The target is RelE: MSQYKIEFLKTAEKEFYQLPKEIQKRIANKLESLTINPYPSDVKALKNGEGRLRVRVGDYRMIYRVENDRLVILIIKVGHRKNIYRD

The starting nanobody, numbered sequentially along its chain, is: EVQLLESGGGEVQPGGSLRLSCAASGFTFSTYIMSWYRQAPGKQREWVSTITRAGNTHYAESVKGRFTISRDNAKNTLYLQMSSLRAEDTAVYYCAAREFSLERGSAIANSGDPYWGQGTLVTVKP

The two are predicted to dock like this:
């Protein structure tokens, strides 16, 4: 079984560390599970066809891409569900 | 010194059950992702199951519904309950431990190299 690493885009990293610490902890637990299986049952593919995936952590969402050639899960965006689709 | 010691292997008939244990020492057990791997004679080591620090479980397709991974952080012990055993489950079973952490200002990564136990032999006889 391949083991995936987590990488953040710089903007996603800033978004993550600005979240309340309890939310950071819950997201870290979700990231841990993603390194084992990057396609959990609650994952949804985003319709724009760029290979982006979304998962839920409470009222928060993470958008990511799986880069299988590098065995990396690239975190693209993290935020509250009301704000996650804003640029 | 990190040590992982598997036990509970043995001979069993098809359809039988075994419970494997892995006693861990030398590290903070609750902060590690724990896994079982197995290696049949002449084959490459293959992943069987993983349990995260938070207790989320993952299984290889070949063992889903038959094997259950669990951990007891108070006893620093990892378990694998195997049931409905088949001849193809014959292998040496290995415990593995891997650290996971997130840190500010750095790329977030799993620890690259896991710690390995010495293995316990499971033989399923006809």
């Amino acid at each position: 079984m391949s083991q995936y690493k987590i990488e953040f885009l710089k903007t996603a990293e800033k978004e993550f560390y600005q979240l309340p610490k309890e939310i950071q902890k819950r997201i870290a637990n979700k990231l841990e599970s993603l390194t084992i299986n990057p396609y959990p049952s609650d994952v949804k593919a985003l319709k724009n066809g760029e290979g982006r995936l979304r998962v839920r952590v409470g009222d928060y969402r993470m958008i990511y891409r799986v880069e299988n050639d590098r065995l990396v899960i690239l975190i693209i965006k993290v935020g509250h569900r009301k704000n996650i689709y804003r640029d | 010194e990190v040590q992982l010691l598997e036990s509970g292997g043995g001979e069993v008939q098809p359809g039988g059950s075994l419970r494997l244990s892995c006693a861990a020492s030398g590290f903070t057990f609750s902060t590690y992702i724990m896994s079982w791997y197995r290696q049949a004679p002449g084959k490459q080591r293959e992943w069987v199951s993983t349990i995260t620090r938070a207790g989320n479980t993952h299984y290889a397709e070949s063992v889903k519904g038959r094997f259950t991974i669990s951990r007891d952080n108070a006893k620093n012990t990892l378990y694998l309950q195997m049931s409905s055993l088949r001849a193809e489950d014959t292998a040496v079973y290995y415990c593995a431990a891997r650290e996971f952490s997130l840190e500010r200002g750095s790329a977030i990564a799993n620890s690259g190299d896991p710690y390995w136990g010495q293995g316990t032999l499971v033989t399923v006889k006809p």

All structures and binding outcomes here are computed predictions, and none has been measured in an experiment.

Q: What do E103I, N110G and S111P do in the binder's CDR3 loop?

A: Together they are computed to be favorable, and all are carried forward. Ser111 has no steady partner, whereas Pro111 rests against target Gln3 and Thr35 and makes a backbone hydrogen bond to Lys5. Ile103 gives up a backbone bond to target Tyr17, and Gly110 only grazes target Ile6. Proline's rigid ring may anchor the loop, though its effect is not isolated.

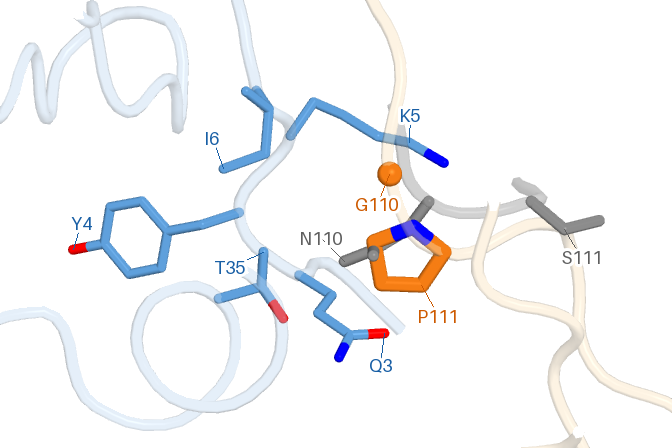
S111P and N110G near target Gln3, Lys5 and Thr35 (blue), with old side chains (gray) overlaid on the new pose and new ones in orange. In every panel, a dashed line is a polar contact in that particular model; a bond that most other predictions lack is treated as absent in the text.

Q: How do I103K, S106R and A109I fare in CDR3?

A: They are computed to be neutral and are not kept. Ile109 preserves alanine's backbone hydrogen bond with target Ile6 and adds nonpolar contact with Ile6 and Phe8. The new positive side chains hardly engage target Glu13.

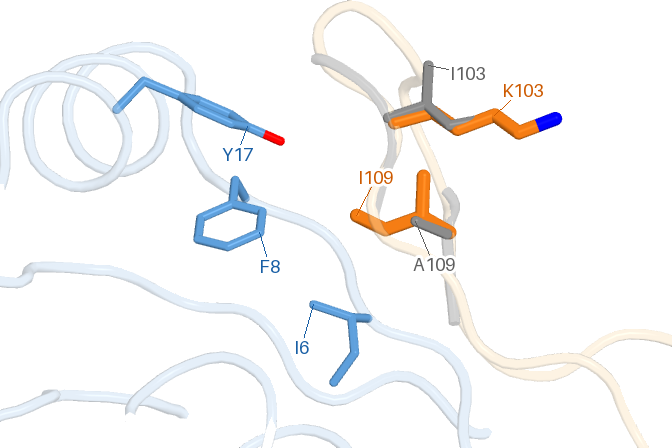
A109I and I103K beside target Ile6, Phe8 and Tyr17.

Q: What about A54H in CDR2 with P111T in CDR3?

A: This candidate is computed to be unfavorable. His54 lies against target Asn29 as alanine does, but Thr111 loses proline's hold on target Gln3, Lys5 and Thr35, the likelier cause.

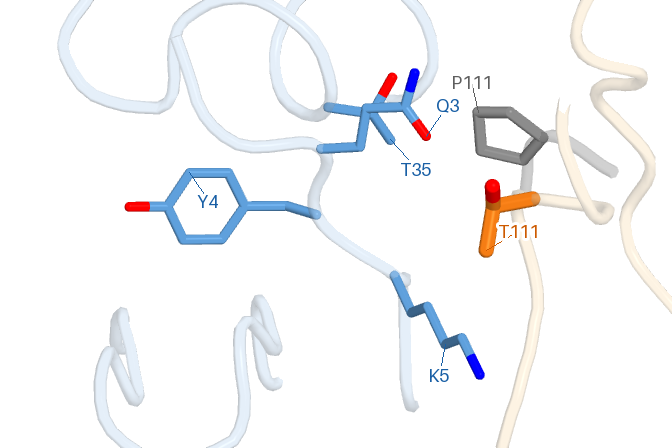
P111T near target Gln3, Lys5 and Thr35.

Q: What follows from H58Y in CDR2 and S106R in CDR3?

A: The computed effect is neutral, so the best design so far stands. Tyr58 keeps histidine's contact with target Ile36 and adds a hydrogen bond to Ser33, without evident benefit. Arg106, like serine, merely brushes target Glu13.

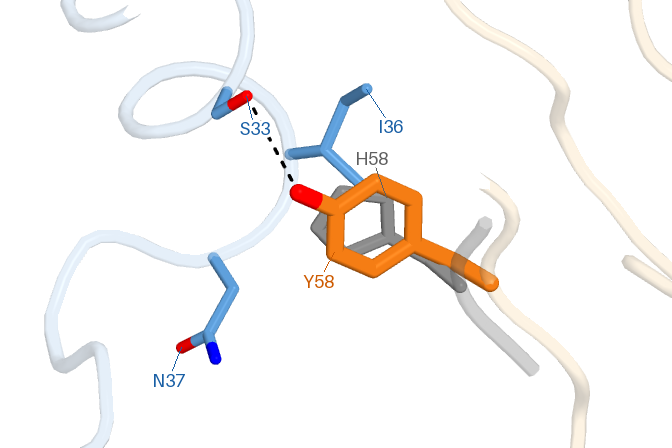
H58Y beside target Ser33 and Ile36.

Q: How does H58Y fare alongside F100V in CDR3?

A: The pair is computed to be strongly unfavorable, and no reliable binding arrangement emerges. Phe100 normally covers target Leu31 and Glu32. Since Tyr58 is tolerated in the previous candidate, losing the large aromatic ring is the probable cause.

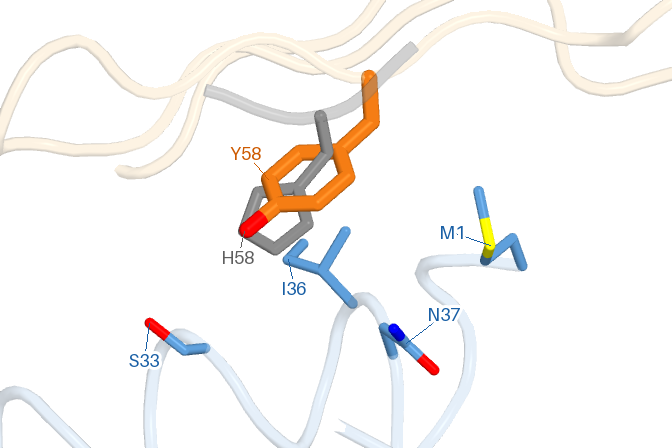
H58Y with target Met1, Ser33 and Ile36.

Q: What happens with T50Y and H58S in CDR2, plus S106R?

A: The result is computed to be strongly unfavorable, with the binder's placement uncertain. Thr50 and His58 both normally touch target Ile36. Enlarging one while shrinking the other may spoil the fit around that nonpolar side chain.

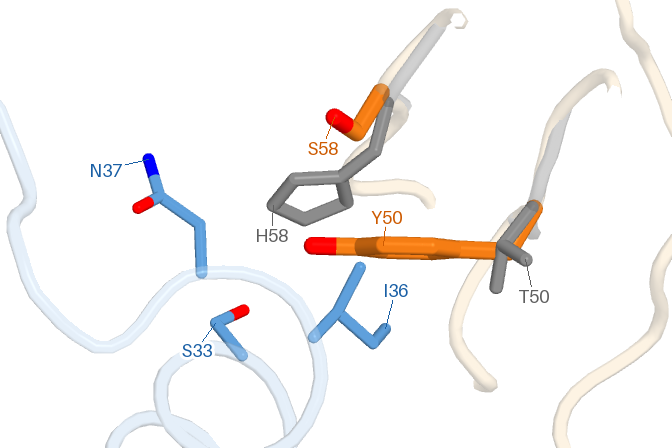
T50Y and H58S, overlaid on the earlier pose, near target Ser33 and Ile36.

Q: What do A54L in CDR2 and I103M and A107Y in CDR3 do?

A: They are computed to be strongly unfavorable. Leu54 still meets target Asn29, Met103 still skims target Tyr17, and Tyr107 loses alanine's faint contact with target Ile6 and Glu7. These small shifts do not explain so large a setback.

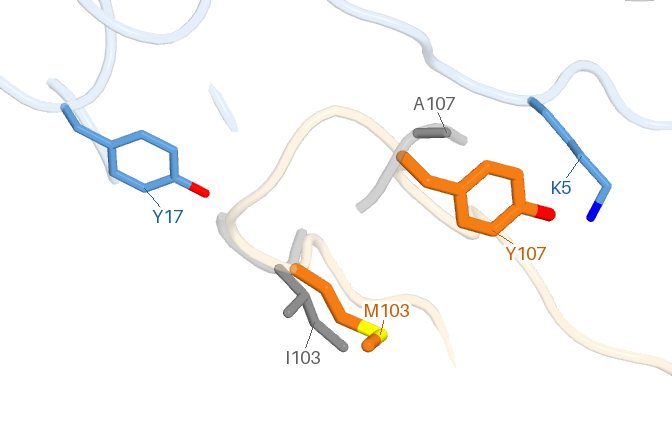
A107Y and I103M with target Lys5 and Tyr17.

Q: What about H58L in CDR2 with G105K and I108E in CDR3?

A: This combination is computed to be strongly unfavorable. Leu58 and Glu108 retain contact with target Ile36 and Lys5, respectively, but Lys105 loses glycine's backbone hydrogen bond to target Glu13. Glycine may permit a turn that lysine resists.

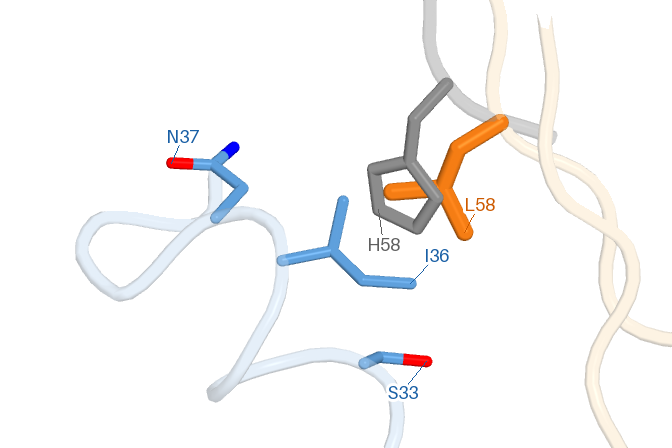
H58L beside target Ser33 and Ile36.

Q: What does I108D do alone in CDR3?

A: It is computed to be neutral and is not kept. Asp108 loses isoleucine's contact with target Lys5, while binder Phe100 and Ala109 settle against target Ile6. A large nonpolar side chain seems dispensable here.

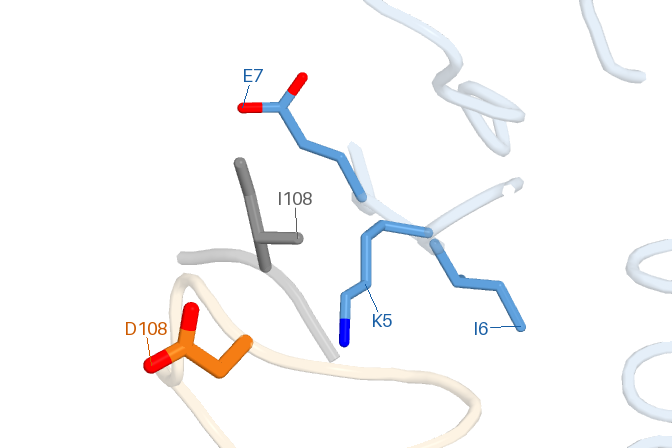
I108D near target Lys5, Ile6 and Glu7.

Q: How do N56R in CDR2 and A109V and P111D in CDR3 fare?

A: Their computed effect is unfavorable. Arg56 loses a hydrogen bond to target Ser33. Val109 touches target Ile6 and Phe8 but forfeits the backbone bond with Ile6, and Asp111 trades proline's contacts for a glancing one with target Lys5. Any of these losses could contribute.

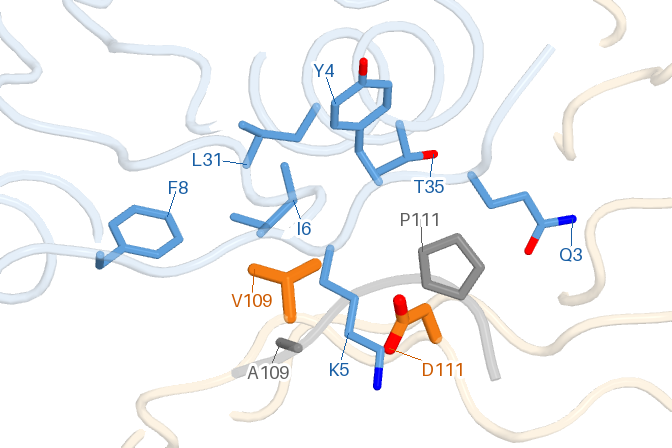
A109V and P111D near target Gln3, Lys5, Ile6 and Phe8.

Q: What follows from L102V and I108P in CDR3?

A: The pair is computed to be unfavorable. Val102 stays on the nonpolar patch of target Phe16, Ala28 and Leu31, exchanging Ile6 for Phe8, while Pro108 lets go of target Lys5. Either valine's shorter reach or proline's constrained backbone could be responsible.

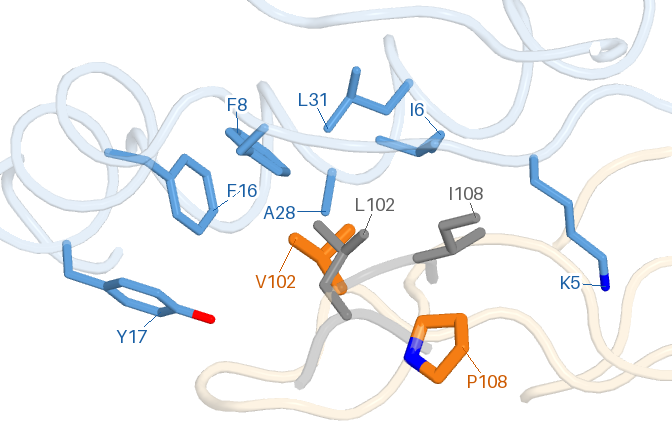
L102V and I108P among target Lys5, Phe8, Phe16 and Leu31.

Q: What about T50A in CDR2 with F100Y and R104N in CDR3?

A: This candidate is computed to be strongly unfavorable. Ala50 still touches target Ile36. Tyr100 bonds to the backbone of target Glu32 but leaves Leu31, and Asn104 loses arginine's backbone bond and close contact with target Tyr17. Binder Leu102 also slips off target Phe16 and Leu31, suggesting a disturbed nonpolar core.

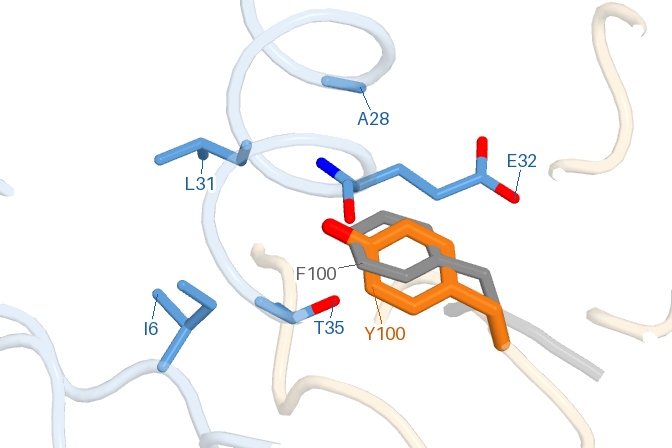
F100Y beside target Leu31 and Glu32.

Q: What does I108T do alone in CDR3?

A: The mutation is computed to be favorable and joins the best design so far. Thr108 leaves target Lys5 and only grazes Ile6, which binder Phe100 now contacts. Aspartate produces similar shifts without benefit, so the contacts do not explain threonine's advantage.

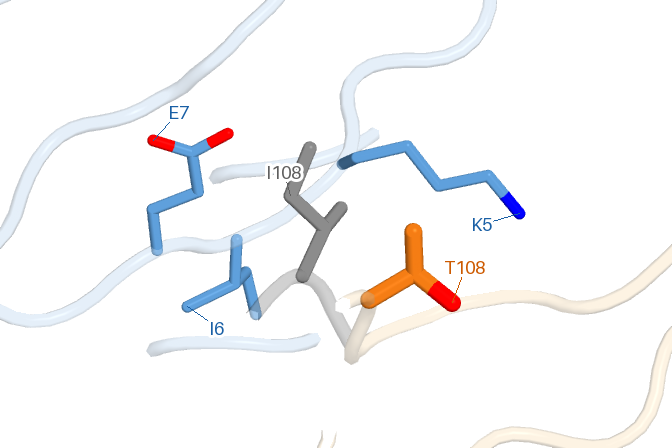
I108T near target Lys5, Ile6 and Glu7.

Q: How do F29I in CDR1 and A54S in CDR2 fare?

A: They are computed to be favorable, and both are carried forward. Binder position 29 has no steady target contact before or after, and Ser54 meets target Asn29 as alanine does. Farther away, binder Ala107 gains backbone hydrogen bonds with target Phe8 and Glu13. The benefit may be indirect and cannot be assigned to either mutation.

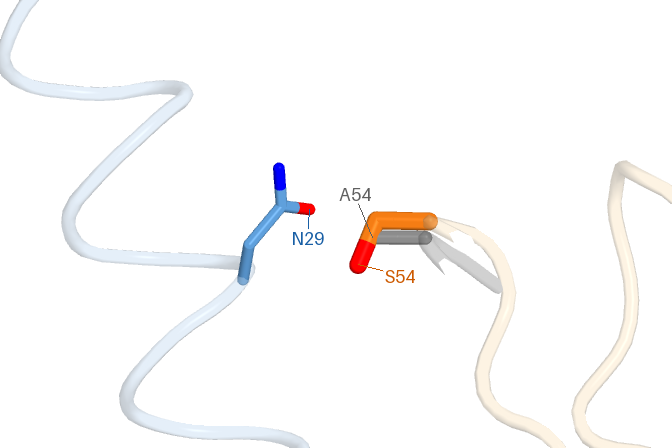
A54S beside target Asn29.

Q: What happens with T52I in CDR2 and F100L in CDR3?

A: The outcome is computed to be strongly unfavorable, with no dependable model of the complex. Both original residues press against target Glu32, and Phe100 also covers target Leu31. Leucine may be a poor substitute for the flat ring, although Ile52 could share the blame.

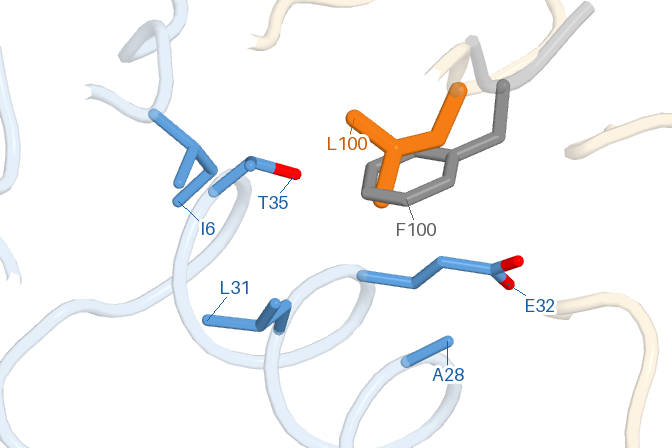
F100L near target Leu31 and Glu32.

Q: What about H58Y in CDR2 with the CDR3 reversion T108I?

A: Together they are computed to be strongly unfavorable. Tyr58 again bonds to target Ser33, and Ile108, like threonine, makes only faint contact. However, binder Ala107 loses its bonds with target Phe8 and Glu13. Earlier candidates point more toward the reversion than the tyrosine.

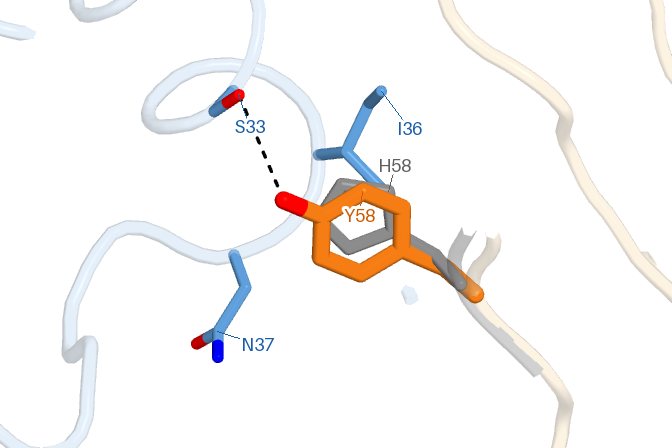
H58Y near target Ser33, Ile36 and Asn37.

Q: What do A107T and A109I do in CDR3?

A: Their computed effect is unfavorable. Thr107 loses the backbone bonds with target Phe8 and Glu13, while Ile109 touches target Ile6 without alanine's backbone bond. The branched side chains may keep the loop from pairing with the target's strand.

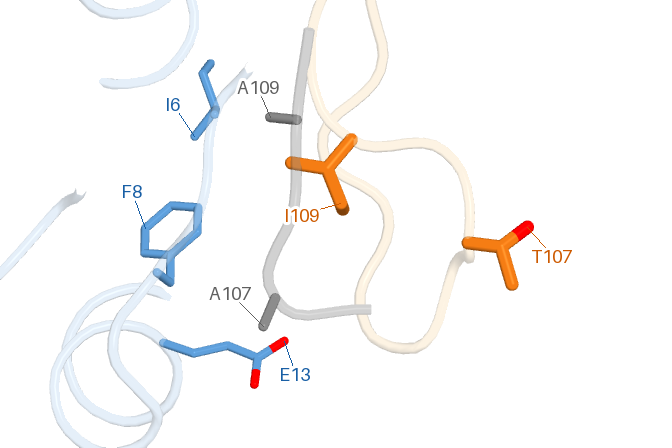
A109I and A107T near target Ile6, Phe8 and Glu13.

Q: How does P111R fare alone in CDR3?

A: It is computed to be strongly unfavorable. Arg111 keeps contact with target Thr35 but loses Gln3, and binder Ala107 no longer bonds to target Glu13. This isolated change supports the inference that proline's compact ring positions the loop.

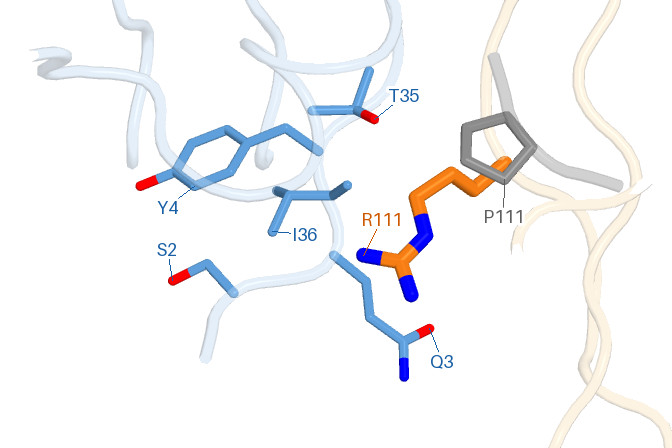
P111R beside target Gln3 and Thr35.

Q: What does A109V do alone in CDR3?

A: This mutation is computed to be strongly unfavorable. Val109 still touches target Ile6 but loses the backbone bond, and binder Arg104 and Gly105 lose theirs to target Tyr17 and Glu13. Backbone pairing may matter more than size itself, since the earlier neutral candidate with Ile109 preserves it.

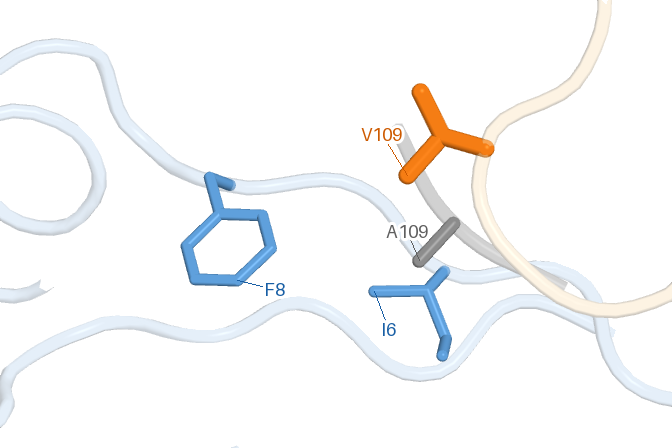
A109V beside target Ile6 and Phe8.

The best design overall carries F29I, A54S, E103I, I108T, N110G and S111P. It has a confidently modelled interface and is computed to be far more favorable than the start: EVQLLESGGGEVQPGGSLRLSCAASGFTISTYIMSWYRQAPGKQREWVSTITRSGNTHYAESVKGRFTISRDNAKNTLYLQMSSLRAEDTAVYYCAAREFSLIRGSATAGPGDPYWGQGTLVTVKP

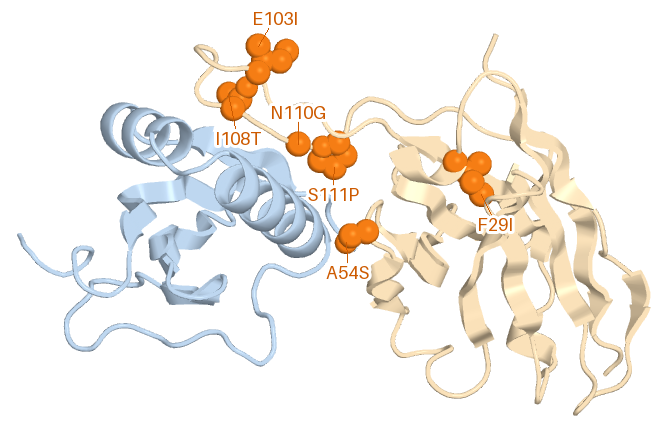
The final complex, with RelE pale blue, the binder pale orange and mutated side chains as orange spheres.

Against RelE, the predictions favor a CDR3 that combines nonpolar contact with backbone hydrogen bonding. Aromatic Phe100 covers target Leu31 and Glu32, aliphatic Leu102 meets target Phe8 and Phe16, and the long Arg104 lies against target Tyr17. Small Gly105, Ala107 and Ala109 offer their backbones to target Glu13, Phe8 and Ile6, while rigid Pro111 sits on target Gln3 and Thr35. Threonine is preferred at binder position 108 despite little direct contact.

Outside that loop, binder Trp47, Thr50 and His58 surround target Ile36. Binder Ile33, Thr52 and Arg53 gather at target Glu32, with the positive arginine forming a salt bridge.

The predictions argue against replacing Pro111 or adding bulk that breaks the backbone pairing. Replacing Phe100 also looks costly, though it is only tried alongside other mutations.